The starting design was a helical minibinder of 94 residues, set against an acetoin reductase family protein from the Physalacriaceae. All structures and outcomes described here are a model's predictions, plausible but untested by experiment.

Target sequence: MSTPPRTAIITGAAQGVGKAIALRLSTDGCQVVVSDSTSQKLLLDELVSKITRTGRAAISVTADVSVESDVEDLVAKTVAHFGSIDIMVANDGAIAQSAHTILDTSVEEWGRVFDPNVTNTLLCYKTAARAMIKQNRGGRIIGVCSSGEKSRCNARSTNNAIRGLTQIAACEWEKYGITVNGYAPGASDAPLVQQMDARVADLLHAGPEAYVEIMKTQTAFGRVNRPEEVVCVVSFLASEEAAFMTDSYIQQWALFNLVRRPCSNSGTIQLRSKC

Starting binder sequence: MSFFEEFEEADGGNESAIQAFVKTVVPGAFQKYLEIAERGGDSPSDRRKLRAIRRVFRFVKNNPQLRELAIAHAKAELDEEDLPRFLELMAEVS

Computed backbone of the complex, before any changes:
Amino acid sequence: MSTPPRTAIITGAAQGVGKAIALRLSTDGCQVVVSDSTSQKLLLDELVSKITRTGRAAISVTADVSVESDVEDLVAKTVAHFGSIDIMVANDGAIAQSAHTILDTSVEEWGRVFDPNVTNTLLCYKTAARAMIKQNRGGRIIGVCSSGEKSRCNARSTNNAIRGLTQIAACEWEKYGITVNGYAPGASDAPLVQQMDARVADLLHAGPEAYVEIMKTQTAFGRVNRPEEVVCVVSFLASEEAAFMTDSYIQQWALFNLVRRPCSNSGTIQLRSKC
Amino acid sequence: MSFFEEFEEADGGNESAIQAFVKTVVPGAFQKYLEIAERGGDSPSDRRKLRAIRRVFRFVKNNPQLRELAIAHAKAELDEEDLPRFLELMAEVS
């Protein structure tokens, strides 16, 4: 009488947010395939053991998500083992790079961050969608991105490219009952926050906590994110209840409108709550 | 088990998860509600989406902690055009 469990792939699952998502989707009742690079195999195996000890189904599959044949193999092994792929969580995050301005961004730095993040997302999206279309039972595709605030030039451009890709994919695949959404959790790197705090204090002739106070005004929660917050949002987007939610780019920097036209300078910068 | 049942069991005592739901999922549902209303959508697909959105609002309405936080967040974030529409939607779901 019970409906067969849904199968989820989580990339970048060996640790951090990806691990937390895998654990949550398992608790939600999904069969999970946890994936990461070959160098993370031991951590993936530990995660699988943790899940299977609770009586829930999991396997690990190592993959380089920048390599199309690896992503194809990841999806093929998922379908071979569990019979379907229903949820793709593309969480193989970018390596953060610090660049202050466009003039300081080298082409090599650009290529090391922008290309891999966008390409990895594309490969996960299209390979999962191809299988979901063949299965003809819909699906959930969720792109999880690191916060863009740490590398303003490159990370922000990457996030906007992934947002555009998500919108196109959602439009193309809605007819197949596939939802495509992006989610960019807020900053969570405490050492970087400390470094930014000192730099902002020096630039503004302000107290030692100037950056933390700015971050409080620019995040939805007035603090850095916790894994529980990220996994709750991903759990909803993966759920049947989220069938209406597609073509969205959820950013926990709910103050997106606060980063409006920084180049409009000397004039009044107006916040538009609807944009 | 539905997301709402899982949320109550897994997240119901976790203030961080409750605030994430209220500050992301509820606004996202409302944004989609406004998008459908703005284009006058009435296809079978649009009606299914509206029913799902109303289920989110019904769940929030029927959970006093979620309801209070969602209304407070809406009052803080929505302008004079959208806030009445949010409150009307919350009131009309059963």

The binder lay with its first three helices against the target. From helix 1, F3 and F7 covered a patch formed by target C232, S235 and F236, while D11 paired with target R24. Helix 2 ran past target F221, E229 and V233, and binder A29, K32, K49, A52, I53 and V56 gathered around target F244. Each design below was compared with its parent, the best binder up to that point.

## Design 1: S2Q/N14Y

Binder S2 and N14, both in loops, only grazed target E241 and E228, respectively. The design ranked far lower than the parent, and the model could not place it reliably. Such light contacts do not explain the loss, and either substitution could have caused it.

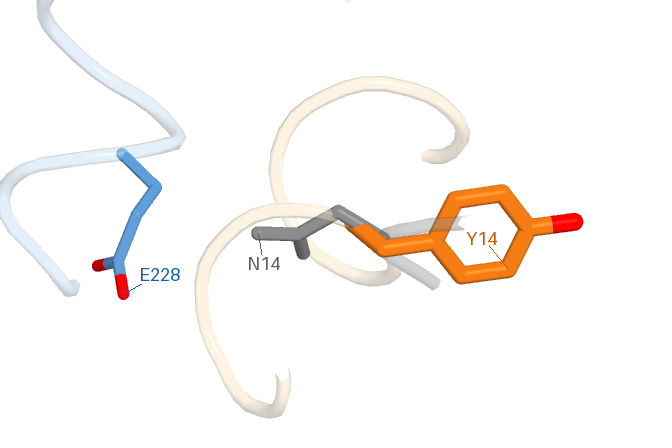
N14Y near target E228, overlaid on the parent's pose, with the old side chain gray, the new one orange and target residues blue. These views use one predicted model apiece and draw its polar contacts as dashes; the text follows the consensus of the predictions, so the two can differ.

## Design 2: V56A/D79S

Binder V56 rested against target F236 and F244, while D79 had no lasting contact. This pair was expected to give a much weaker binder, and no dependable pose emerged. Alanine may have left a gap beside the aromatic rings, although D79S could also have contributed.

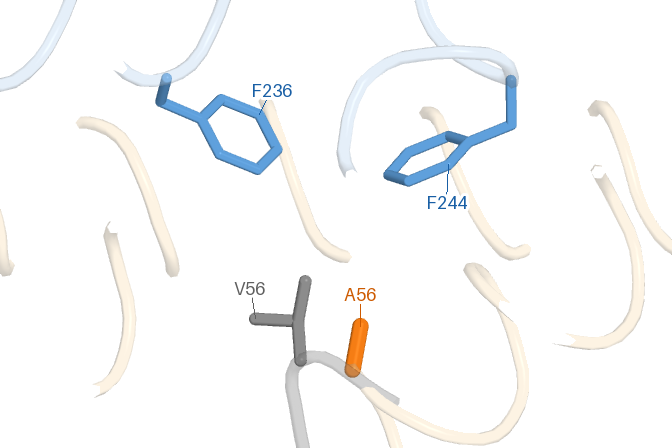
V56A beside target F236 and F244.

## Design 3: F3W

Binder F3 lay against target S235, F236, S239 and E241, with a backbone hydrogen bond to E241. With tryptophan, the design ranked higher and became the parent. W3 kept those contacts and added a hydrogen bond to target S235, and in the shifted pose binder F4 reached target F236. The indole probably suited this partly polar patch because it offers both a broad face and an NH donor.

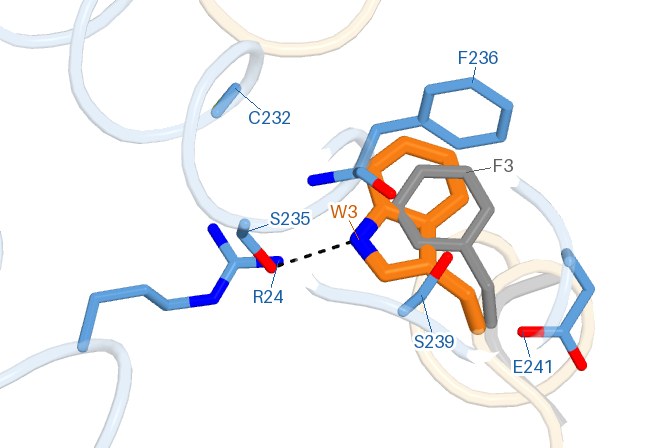
F3W among target C232, S235, F236, S239 and E241, with the old binder overlaid on the new pose.

## Design 4: I18D/D82E

Neither I18 nor D82 of the binder touched the target consistently. A weaker binder was predicted, so the parent stayed. The pose moved and E82 formed a salt bridge with target R272, while D18 found no partner. Aspartate favors helices poorly and may have unsettled helix 2, but the contacts leave the cause open.

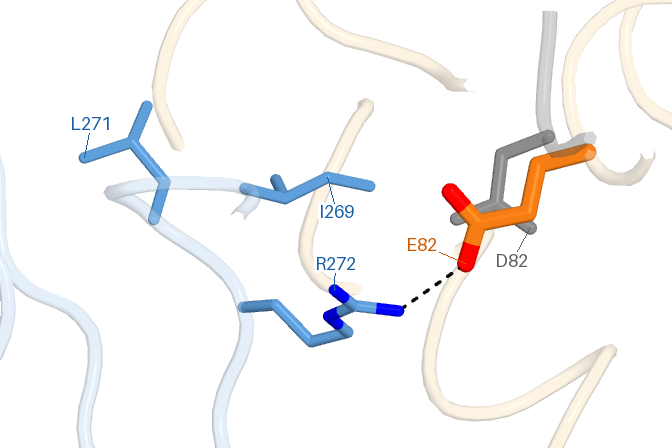
D82E near target I269, L271 and R272.

## Design 5: D11Y

Binder D11 had paired with target R24 at the start but held no stable contact in this parent. Tyrosine sent the design far down the ranking, leaving it without a trustworthy pose. No lost contact accounts for that, though a bulky, uncharged ring may fit poorly where a small acid could approach the arginine.

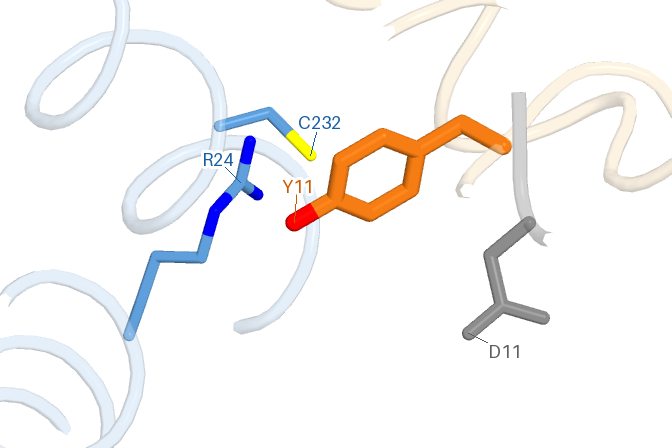
D11Y near target R24 and C232, overlaid on the parent's pose.

## Design 6: K23Q

In this parent, binder K23 had no persistent partner. The design ranked about level and was not kept. Q23 settled against target F221, and in the shifted pose binder Q19 hydrogen-bonded to target R223. These additions apparently brought no net benefit.

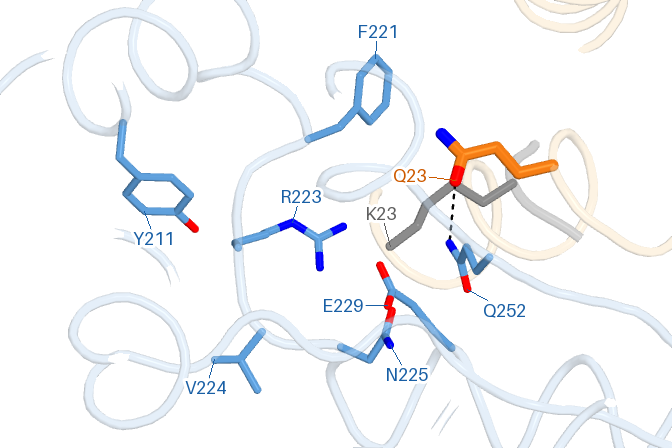
K23Q near target F221, R223 and E229.

## Design 7: I53V/E81R

Binder I53 leaned on target F244, whereas loop residue E81 made no regular contact. The result ranked lower and was set aside. V53 still met F244 and R81 found no partner, but the pose moved, bringing binder E35 close to target D247. That repulsion, or thinner packing from the smaller valine, may have been the cost.

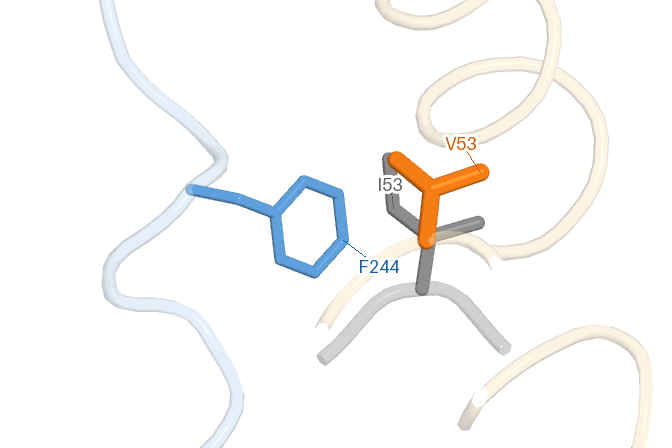
I53V against target F244.

## Design 8: Q19L/Q31R

Binder Q19 lacked a stable contact here, and Q31 only brushed target Q270 and L271. The design was expected to be a stronger binder, and both substitutions were carried forward. L19 nestled against target V200, F221 and E229, while R31 had no lasting partner. Binder E15 also reached target V200, A72 met target Y211, and K23 hydrogen-bonded to the target's F221 backbone. Leucine covering nonpolar surface is the likelier explanation, though it was never tried alone.

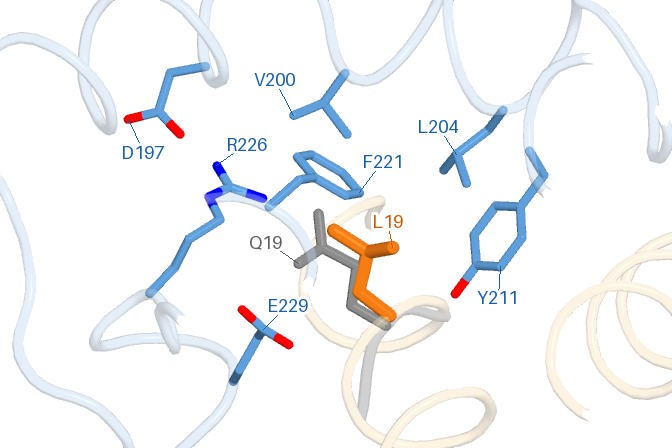
Q19L among target V200, F221 and E229.

## Design 9: E6K/K23E

Binder E6 sat near the like-charged target D28. K23 formed a salt bridge with target E229 and hydrogen bonds to the backbone of target F221 and V224. Reversing both charges raised the ranking, and this design took over as parent.

K6 lay against target D28 and hydrogen-bonded to its backbone, while E23 paired with target R223. As the pose shifted, binder W3 bonded to the target's S235 backbone, F7 met target C232 and N14 met target E228. Binder E15 and I18 left the patch at target V200, A201 and L204. Relieving the repulsion at D28 plausibly helped, but the two substitutions cannot be weighed separately.

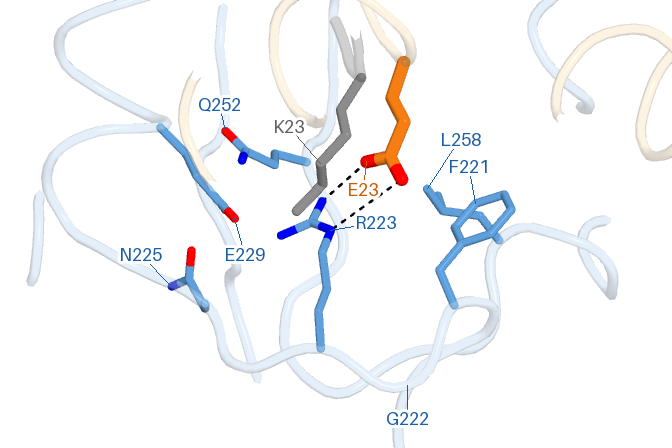
K23E near target F221, R223 and E229.

## Design 10: A20I/R55M

Binder A20 sat against target E229, and R55 formed a salt bridge with target E241. Predicted binding was much weaker, and the parent was retained. I20 touched target V233 instead, and M55 lost contact. Binder L19 reached target F221 in the altered pose, but N14, S16 and E23 parted from target E228, R226 and R223, respectively. The larger isoleucine may have displaced helix 2, and losing the salt bridge at position 55 probably added to the damage.

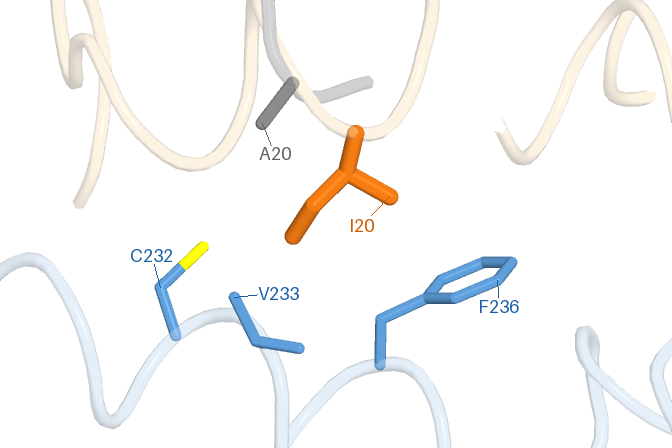
A20I near target C232, V233 and F236, with the old binder overlaid on the new pose.

## Design 11: F7L/E35D

Binder F7 covered target C232, while E35 had no consistent partner. This design ranked far below the parent. Neither new residue held a contact, and the pose shifted. Binder W3 lost its bond to the target's S235 backbone, K6 left target D28, N14 left target E228, and E23 came near the like-charged target E229. The losses along helix 1 suggest that the F7 ring helped seat it, although E35D cannot be excluded.

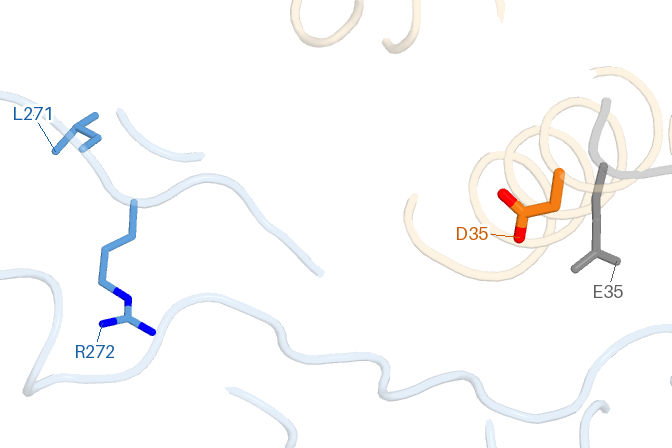
E35D near target L271 and R272.

## Design 12: K6R/S16R

Binder K6 touched target D28 and bonded to its backbone, and S16 lay against target R226 and E229. The model predicted a stronger binder, making this the new parent. R6 formed a salt bridge with target D28, and R16 kept the serine's contacts while adding a salt bridge to target E229. These charge pairs seem to have outweighed both R16's closeness to target R223 and binder N14's departure from target E228 as the pose moved. Neither arginine was tested alone.

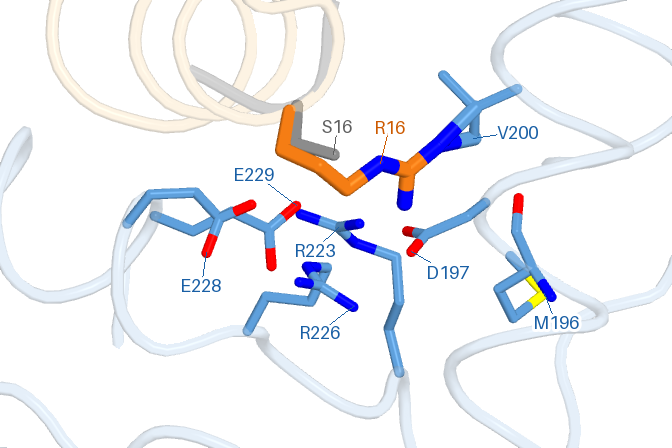
S16R among target R223, R226, E228 and E229, with the old binder overlaid on the new pose.

## Design 13: E15L

Binder E15 made no enduring contact in this parent. The ranking was essentially unchanged, so the parent stood. L15 reached target V200, A201 and L204, and with a shift in pose, binder N14 met target E228 and A72 met target Y211. The contacts do not reveal why this extra nonpolar packing gained nothing.

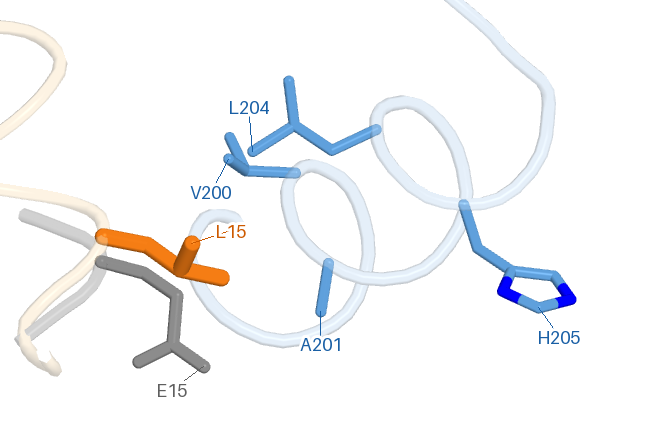
E15L beside target V200, A201, L204 and H205.

## Design 14: D11S/V25W

Binder D11 was now paired with target R24, and V25 pressed against target F236. The design was expected to be a far weaker binder and yielded no reliable pose. Serine could not keep the salt bridge, and tryptophan may have been too large for the space beside F236. Either could explain the result.

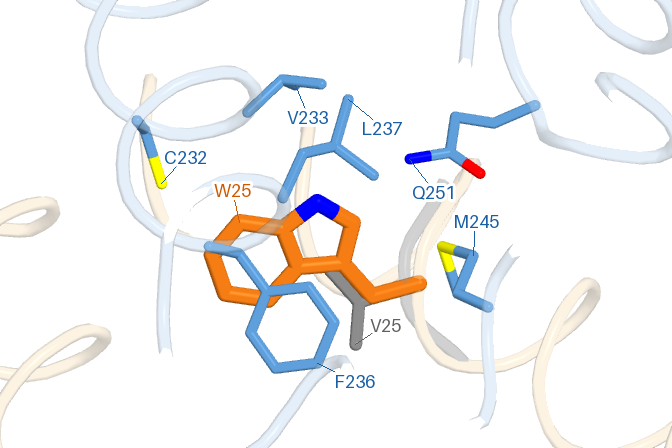
V25W near target V233, F236, L237 and M245, overlaid on the parent's pose.

## What the target wants

Design 12 was the best overall, ranking far above the start with a confidently predicted interface. It carried F3W/E6R/S16R/Q19L/K23E/Q31R.

Final binder sequence: MSWFERFEEADGGNERAILAFVETVVPGAFRKYLEIAERGGDSPSDRRKLRAIRRVFRFVKNNPQLRELAIAHAKAELDEEDLPRFLELMAEVS

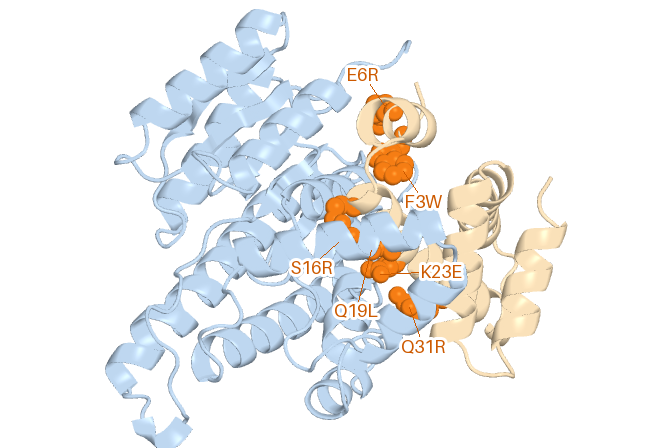
The final complex, with the target pale blue, the binder pale orange and side chains that differ from the start as orange spheres.

The predictions favor a closely fitted nonpolar center on target C232, V233, F236 and F244. Binder position 3 did best with tryptophan, which both packed and hydrogen-bonded to target S235 and was the only gain traced to a single substitution. The other evidence, from paired substitutions, favors keeping an aromatic ring at binder position 7, alanine at 20, valine at 25 and 56, and isoleucine at 53.

Around that center, the predictions favor complementary charges: binder R6 with target D28, D11 with target R24, R16 with target E229, K49 with target E174, and R55 with target E241. Binder L19 and E23 arrived in improved designs, but their roles were less certain. In the final pose, L19 had no steady contact and E23 lay against target L255.

The changes to avoid, by these predictions, are shrinking the side chains that cover target C232 and F244, enlarging binder positions 20 and 25, and replacing D11 or R55 with uncharged residues. Extra contacts at the margins, such as those from binder L15 or Q23, did not by themselves make a better design.